Interviewer: The target is a DUF3846 domain-containing protein from Bacillota, possibly just one domain of it: MKCLLIRPGQQPEEAVISDDLQSIQRFLGGPVEAIPFSLDWAAILSNANGPFHEEAEPNRVHKGEMIYGPFLVVGAARTRYKSLNAEQMERYKDMFRLDGDGE

The starting binder is a nanobody of 124 residues: QVQLVESGGGLVQTGDSLRLSCAASGRPISLYTMGWFRQAPGKERELVAAISSSGDRTYYADFAKGRFTISRDNAKNMLYLRMSSLKPEDTAVYYCAATSPALGLDAPGWYQYWGQGTQVTVSS

Co-folded model of the target and the binder:
Amino acid sequence: MKCLLIRPGQQPEEAVISDDLQSIQRFLGGPVEAIPFSLDWAAILSNANGPFHEEAEPNRVHKGEMIYGPFLVVGAARTRYKSLNAEQMERYKDMFRLDGDGE
Amino acid sequence: QVQLVESGGGLVQTGDSLRLSCAASGRPISLYTMGWFRQAPGKERELVAAISSSGDRTYYADFAKGRFTISRDNAKNMLYLRMSSLKPEDTAVYYCAATSPALGLDAPGWYQYWGQGTQVTVSS
Repeated sequence: MKCLLIRPGQQPEEAVISDDLQSIQRFLGGPVEAIPFSLDWAAILSNANGPFHEEAEPNRVHKGEMIYGPFLVVGAARTRYKSLNAEQMERYKDMFRLDGDGE
Repeated sequence: QVQLVESGGGLVQTGDSLRLSCAASGRPISLYTMGWFRQAPGKERELVAAISSSGDRTYYADFAKGRFTISRDNAKNMLYLRMSSLKPEDTAVYYCAATSPALGLDAPGWYQYWGQGTQVTVSS
């Protein structure tokens, strides 16, 4: 599935990853926490264990909460996650863009 | 993180009713979509029923509709499955499961936290 990858300190980048739980858990390094967007069929997938432990790197704030480590933005459907469409891709690139990176 | 323990399984007769319970600890179940799964010998594990974190949405597999009821009590940190009109084909190990409350209500491949299971055996 075509998604957005957001690593700590880096601009959002497009990525392709398998849409199965095991592949996503392996990429994120742990159990998956999904945080849906209220007004769109999309979600953040992050490591559910990320912030509790000594070496998690802070990444972005979303809805007042810090997300630690790399995370994905994926399209969502009723029974599965799927590719982002082109509009969603640009929307979430803008949402998670680092302001200082263009300096 | 969340730990799940099922209880209430046993040997029953065709037509009987049974209530399964799932006690959660470590985290409040209000943080999760919850589901009941079952697995018969030699078969794949299958979703029986699921319930949203607030309890406002439910899902039932076709074989469960009209016979099984999923419910949750977030204050007591408990998930339940009431099974009625039991049949021999309902014989399986039943598992409590939890996942992120996102769009995984009827997405069986996306459940991440599992109990050890409780055996239900329905004799003819």

How does it sit?

Designer: The structures and every shift in binding are computed, not measured. Numbering runs sequentially along each chain, with no antibody scheme. The binder leans mostly on CDR3. Its W110 rests against target L21, I24 and Y81, while its Q112 hydrogen-bonds to target Q25 and the backbone of V32. Binder A102 meets target A34 and P36, binder D106 and A107 meet target T79, and binder Y113 lies against target P31. In the framework, Q1 hydrogen-bonds to target N49.

Interviewer: Each trial edits the binder and is compared with the best design so far, the reference. Does Y to F at position 113 improve, impair or maintain binding?

Designer: It likely maintains predicted binding, and the reference stays. Both rings lie against target P31, suggesting that the tyrosine hydroxyl adds little.

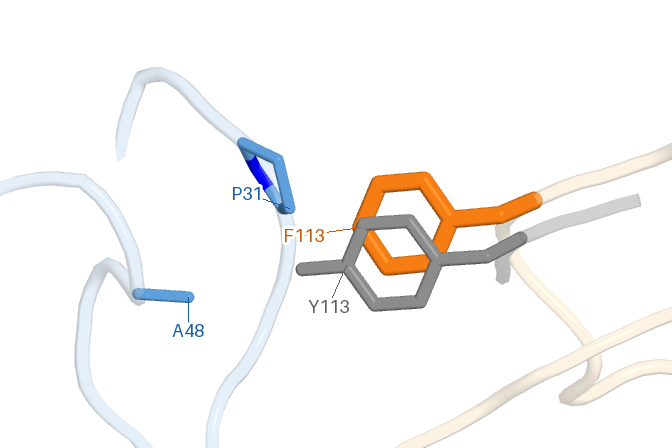
Y to F at position 113 near target P31 and A48, with the old side chain gray, the new one orange and target residues blue. These views use one predicted model apiece and draw its polar contacts as dashes; the text goes by what most predictions agree on, which may be fewer bonds.

Interviewer: In what direction, if any, does Y to E at position 113 move binding?

Designer: Downward, in the prediction. The variant cannot be placed reliably, but a charged carboxylate is presumably a poor substitute for an aromatic face against target P31.

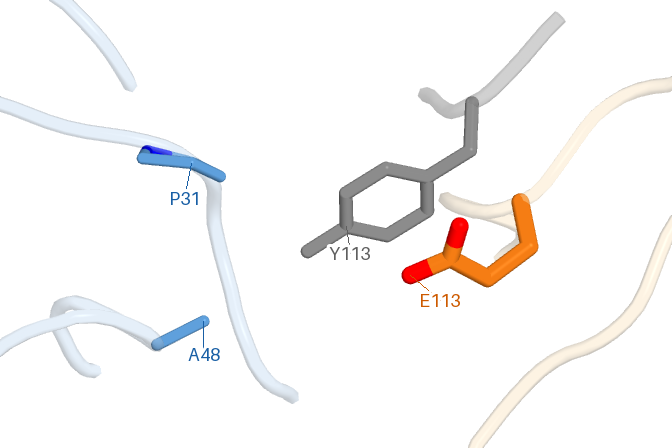
Y to E at position 113, near target P31 and A48.

Interviewer: Does W to F at position 110 leave the target bound more firmly than the reference does?

Designer: No, less firmly, as modelled. Tryptophan covers target L21, I24 and Y81, and where phenylalanine settles is uncertain. It offers less surface and no hydrogen-bonding group to compensate, which may explain the loss.

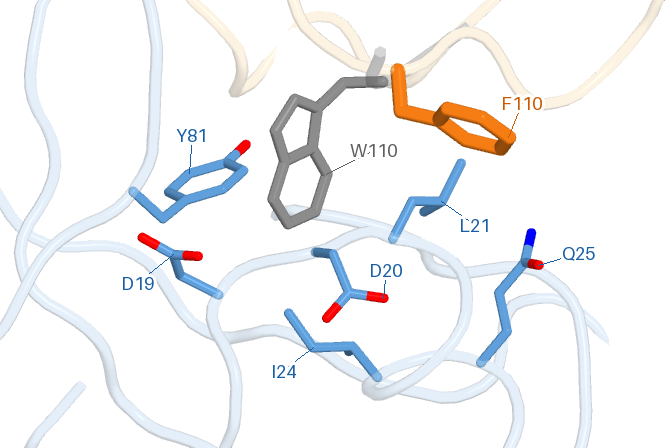
W to F at position 110, overlaid on the reference pose, with target L21, I24 and Y81.

Interviewer: Estimate the effect of L to E at position 103.

Designer: It is expected to impair binding. Leucine only grazes target R78 and Y81. An acid might seem suited to that arginine, but no dependable pose emerges, and such light contacts leave the loss unexplained.

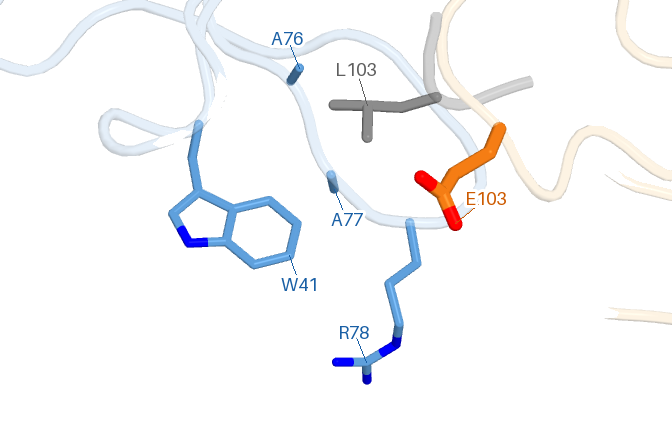
L to E at position 103, near target W41, A76, A77 and R78.

Interviewer: Which way, if any, does G to S at position 104 shift binding?

Designer: Upward, by prediction, and this becomes the reference. Glycine has no stable contact, whereas serine nestles against target R78 and hydrogen-bonds to its backbone, including a main-chain to main-chain bond. Binder L103 gains contact with target T79 and R80, and binder R27 with target F52, although binder A102 loses target P36. Serine is less flexible than glycine and may steady CDR3 against this target loop.

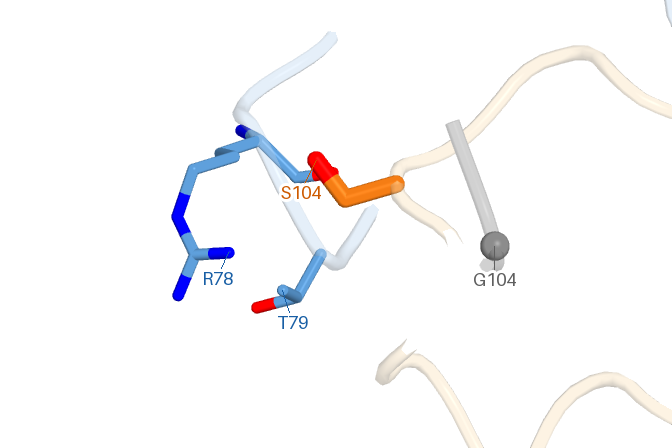
G to S at position 104, with the old binder overlaid on the new pose beside target R78 and T79.

Interviewer: I'm curious whether Y to L at position 113 gives a firmer hold.

Designer: No, the predicted hold is weaker, with no trustworthy placement. Since phenylalanine serves here and leucine does not, target P31 seems to prefer a flat ring over a merely hydrophobic partner.

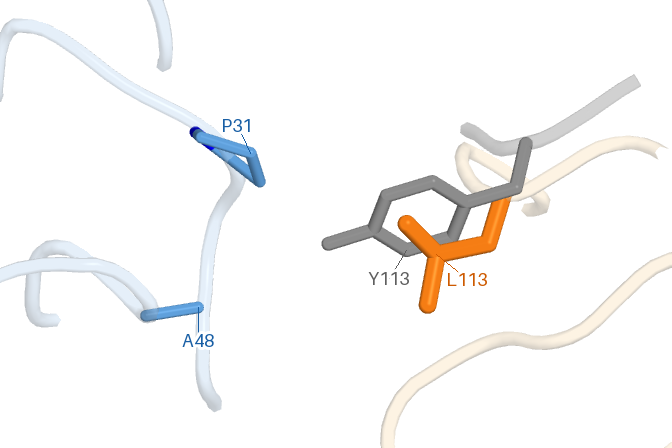
Y to L at position 113, near target P31 and A48.

Interviewer: Does P to K at position 108 help, hurt or preserve binding?

Designer: It is predicted to help, and is carried forward. Neither residue keeps contact with the target. Elsewhere, binder R27 gains a hydrogen bond to the backbone of target A48, and binder W110 reaches target D20. Removing proline's constraint may let the loop adjust.

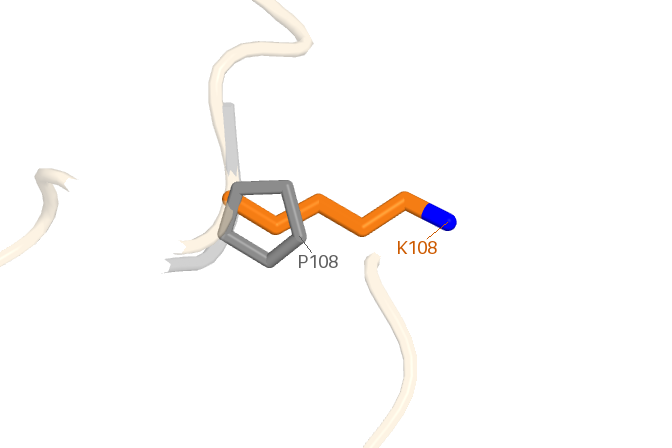
P to K at position 108, with no target residue close enough to draw.

Interviewer: Where does binding go with R to F at position 27 and Y to V at position 111?

Designer: Sharply downward, as computed. In the reference, R27 in CDR1 touches target F52 and bonds to the backbone of A48, while binder Y111 only brushes target L21. The variant's pose is unresolved, and this pair alone cannot assign the blame.

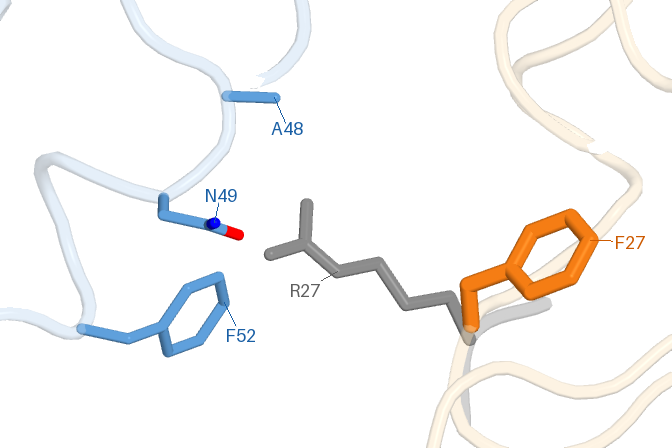
R to F at position 27, overlaid on the reference pose, with target A48, N49 and F52.

Interviewer: Is the target held more firmly with just Y to Q at position 111?

Designer: No, far less firmly, in the prediction, and without a reliable pose. Tyrosine's faint contact with target L21 does not explain so large a drop. Its ring may support the shape of CDR3 itself.

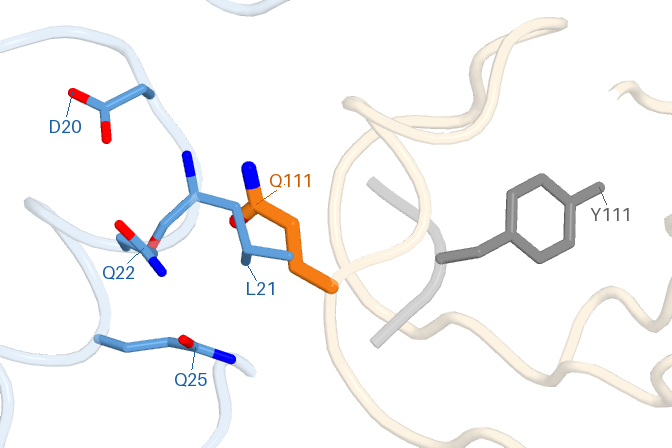
Y to Q at position 111, overlaid on the reference pose, with target L21, Q22 and Q25.

Interviewer: What is your estimate for S to Y at position 100 with Y to H at position 111?

Designer: Predicted binding is greatly impaired, and the placement is uncertain. Binder S100 fits against target A34 and hydrogen-bonds to its backbone, where tyrosine could be too bulky. But the binder also loses Y111, which might suffice.

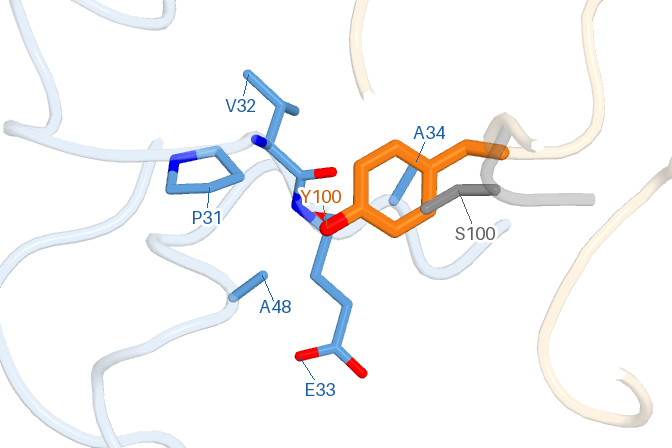
S to Y at position 100, overlaid on the reference pose, with target E33 and A34.

Interviewer: In what direction do D to L at position 106 and Q to M at position 112 take binding?

Designer: Far downward, as modelled. By now binder D106 forms a salt bridge with target R78, and binder Q112 still bonds to target Q25 and the V32 backbone. The new contacts are unknown, but these nonpolar replacements are ill equipped for either job. Their separate costs remain open.

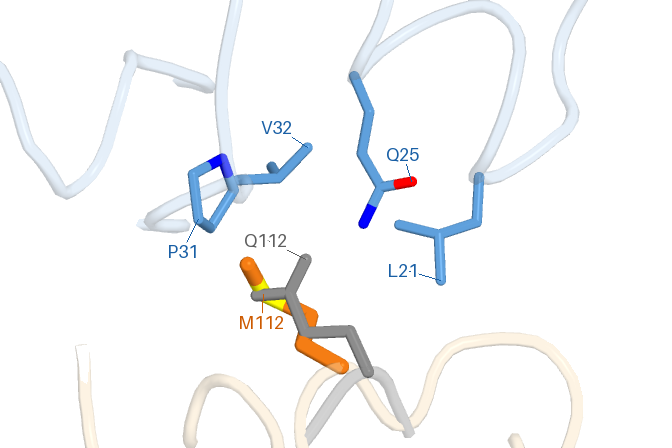
Q to M at position 112, overlaid on the reference pose, with target Q25, P31 and V32.

Interviewer: Do D to S at position 106 and W to F at position 110 tighten the grip?

Designer: No, the expected grip is much looser, with no settled pose. Serine lacks the charge to pair with target R78, and phenylalanine, already unfavorable alone, replaces the ring covering target D20, L21, I24 and Y81. Both may contribute.

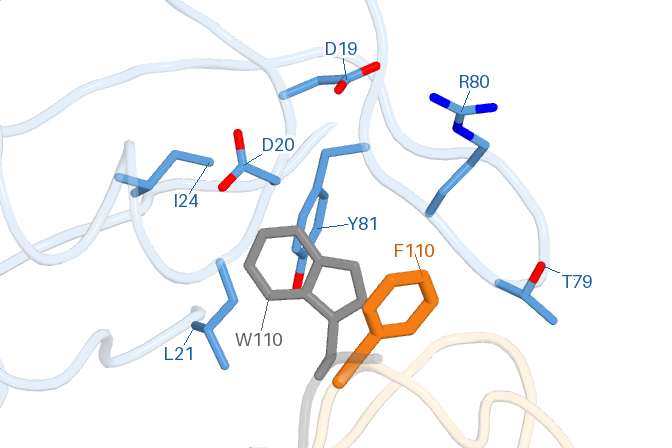
W to F at position 110, overlaid on the reference pose, with target D20, L21, I24 and Y81.

Interviewer: Do A to P at position 102 and G to M at position 109 improve, impair or maintain binding?

Designer: They are predicted to impair it severely. Binder A102 sits against target A34 and P36, and binder G109 skims target L21. Adding proline and removing glycine both restrict the backbone, so either might distort CDR3, though there is no dependable structure to show it.

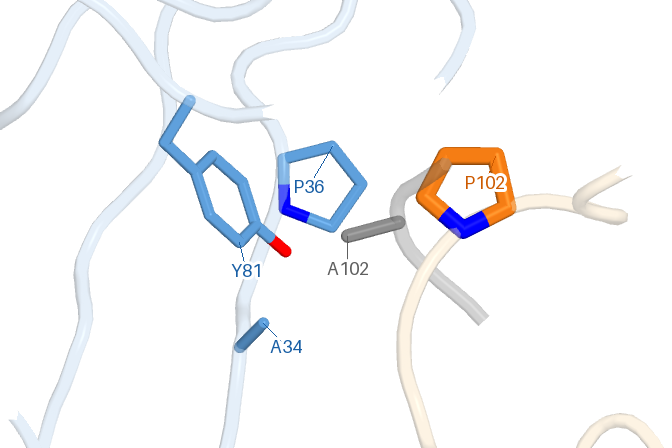
A to P at position 102, overlaid on the reference pose, with target A34, P36 and Y81.

Interviewer: How does binding move with S to E at position 104 and W to R at position 110?

Designer: Steeply downward, by prediction, and the variant cannot be placed with confidence. Glutamate may crowd the spot where serine meets the backbone of target R78, while arginine brings charge toward hydrophobic target L21 and I24. Either could be responsible.

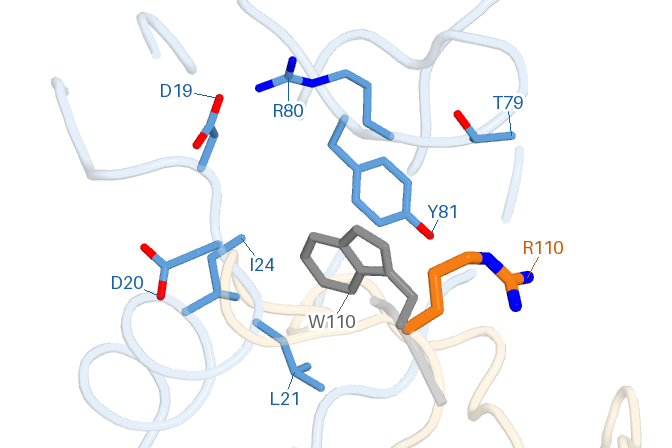
W to R at position 110, overlaid on the reference pose, with target L21, I24 and Y81.

Interviewer: I'm curious whether P to S at position 28 and W to Y at position 110 leave the target bound more firmly.

Designer: Yes, more firmly, as computed, and both enter the reference. Tyrosine lies against target L21, R80 and Y81 and adds hydrogen bonds to the backbones of target D19 and Y81. Binder position 28 has no lasting contact before or after, and binder R27 loses its bond to target A48. Given phenylalanine's result, the hydroxyl is a plausible cause, but the edits are not separated.

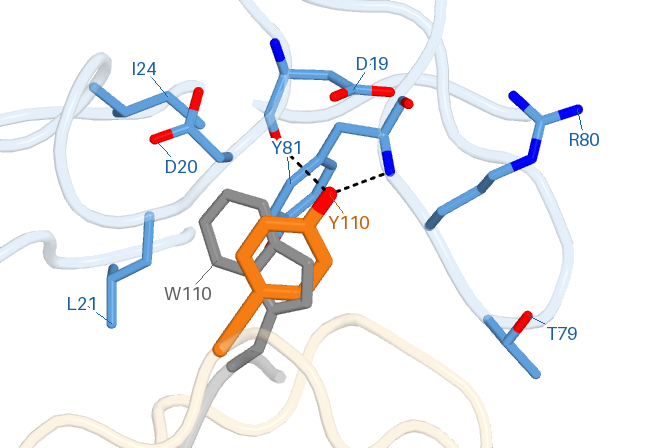
W to Y at position 110, near target D19, L21, R80 and Y81.

Interviewer: Estimate the effect of R to F at position 27 with R to S at position 57.

Designer: They improve predicted binding, and both are kept. Binder position 27 gives up its contact with target F52, and position 57, in CDR2, has no regular partner either way. Binder S100 gains target E33, and binder Y110 gains target I24. The contacts do not reveal why, or which edit matters. Still, F27 being acceptable here points toward the valine at 111 in its earlier pairing.

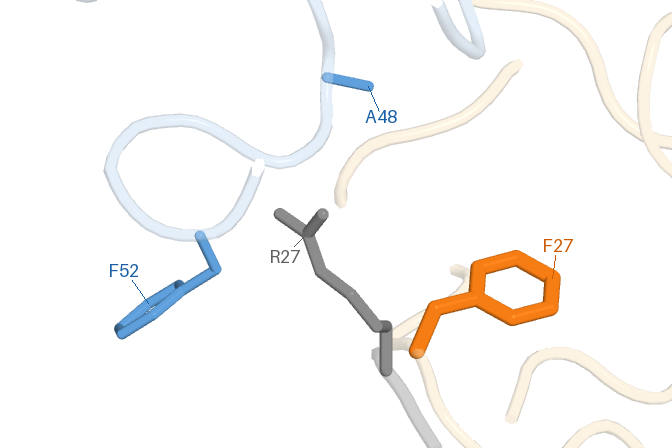
R to F at position 27, near target A48 and F52.

Interviewer: Which way does binding go with S to L at position 104 and Q to V at position 112?

Designer: A long way down, in the prediction. The pose is doubtful, but neither new side chain can hydrogen-bond. That probably weakens the attachment at target R78, at target Q25 and V32, or at both sites.

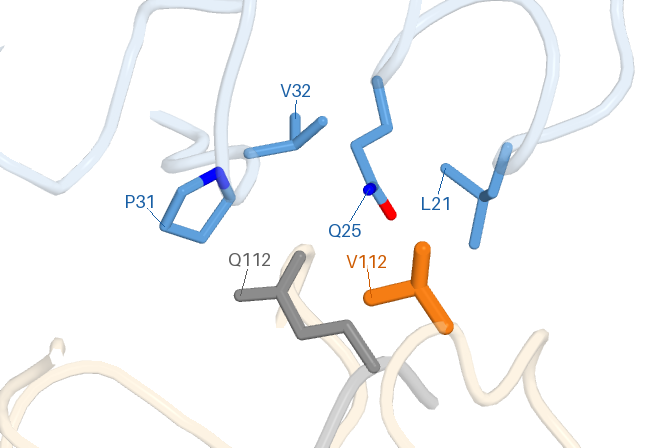
Q to V at position 112, near target L21, Q25, P31 and V32.

Interviewer: Does L to P at position 103 give a firmer hold than the reference?

Designer: No, the modelled hold is far weaker, with no clear placement. Leucine now rests against target T79, R80 and Y81. Proline has less reach and may bend the backbone that presents binder S104 to target R78.

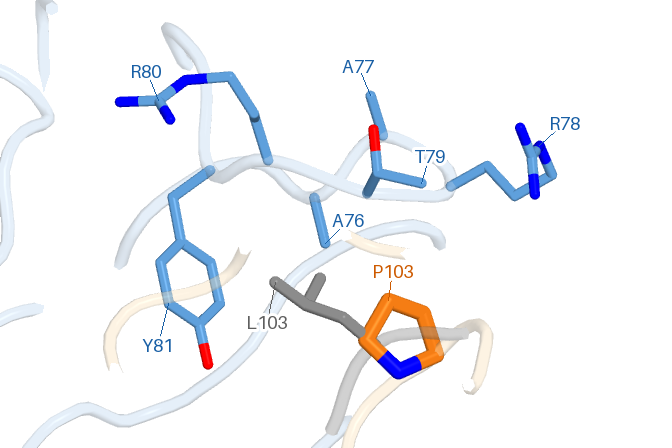
L to P at position 103, overlaid on the reference pose, with target R78, T79, R80 and Y81.

Interviewer: Which design is best overall?

Designer: The current reference, predicted to bind far better than the start. It carries R to F at position 27, P to S at 28, R to S at 57, G to S at 104, P to K at 108 and W to Y at 110: QVQLVESGGGLVQTGDSLRLSCAASGFSISLYTMGWFRQAPGKERELVAAISSSGDSTYYADFAKGRFTISRDNAKNMLYLRMSSLKPEDTAVYYCAATSPALSLDAKGYYQYWGQGTQVTVSS

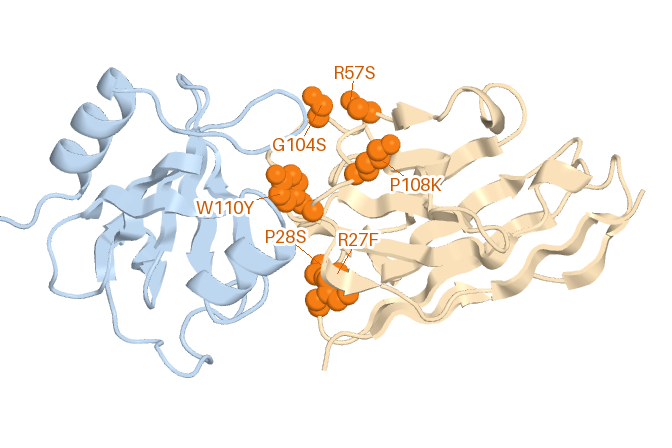
The final complex, with the target pale blue, the binder pale orange and side chains that differ from the start as orange spheres.

Interviewer: What does this target want from a binder?

Designer: The predictions favor an interface carried by CDR3, and they place it confidently. Along the target loop from R78 to Y81, they favor a binder with hydrophobic L103, small polar S104 for backbone hydrogen bonds, and acidic D106 for the salt bridge. Binder Y110 supplies a ring for target L21 and I24 along with hydrogen bonds. Along the target strand, small binder residues S100 and A102 fit closely, and the amide of binder Q112 links target Q25 and V32. Binder position 113 does best with an aromatic ring against target P31.

They argue against glutamate or proline at binder position 103, phenylalanine at 110, and replacing Y111, however lightly it touches. Larger residues at 104, an uncharged 106, arginine at 110 and a nonpolar 112 also look unfavorable, though that evidence comes only from paired edits.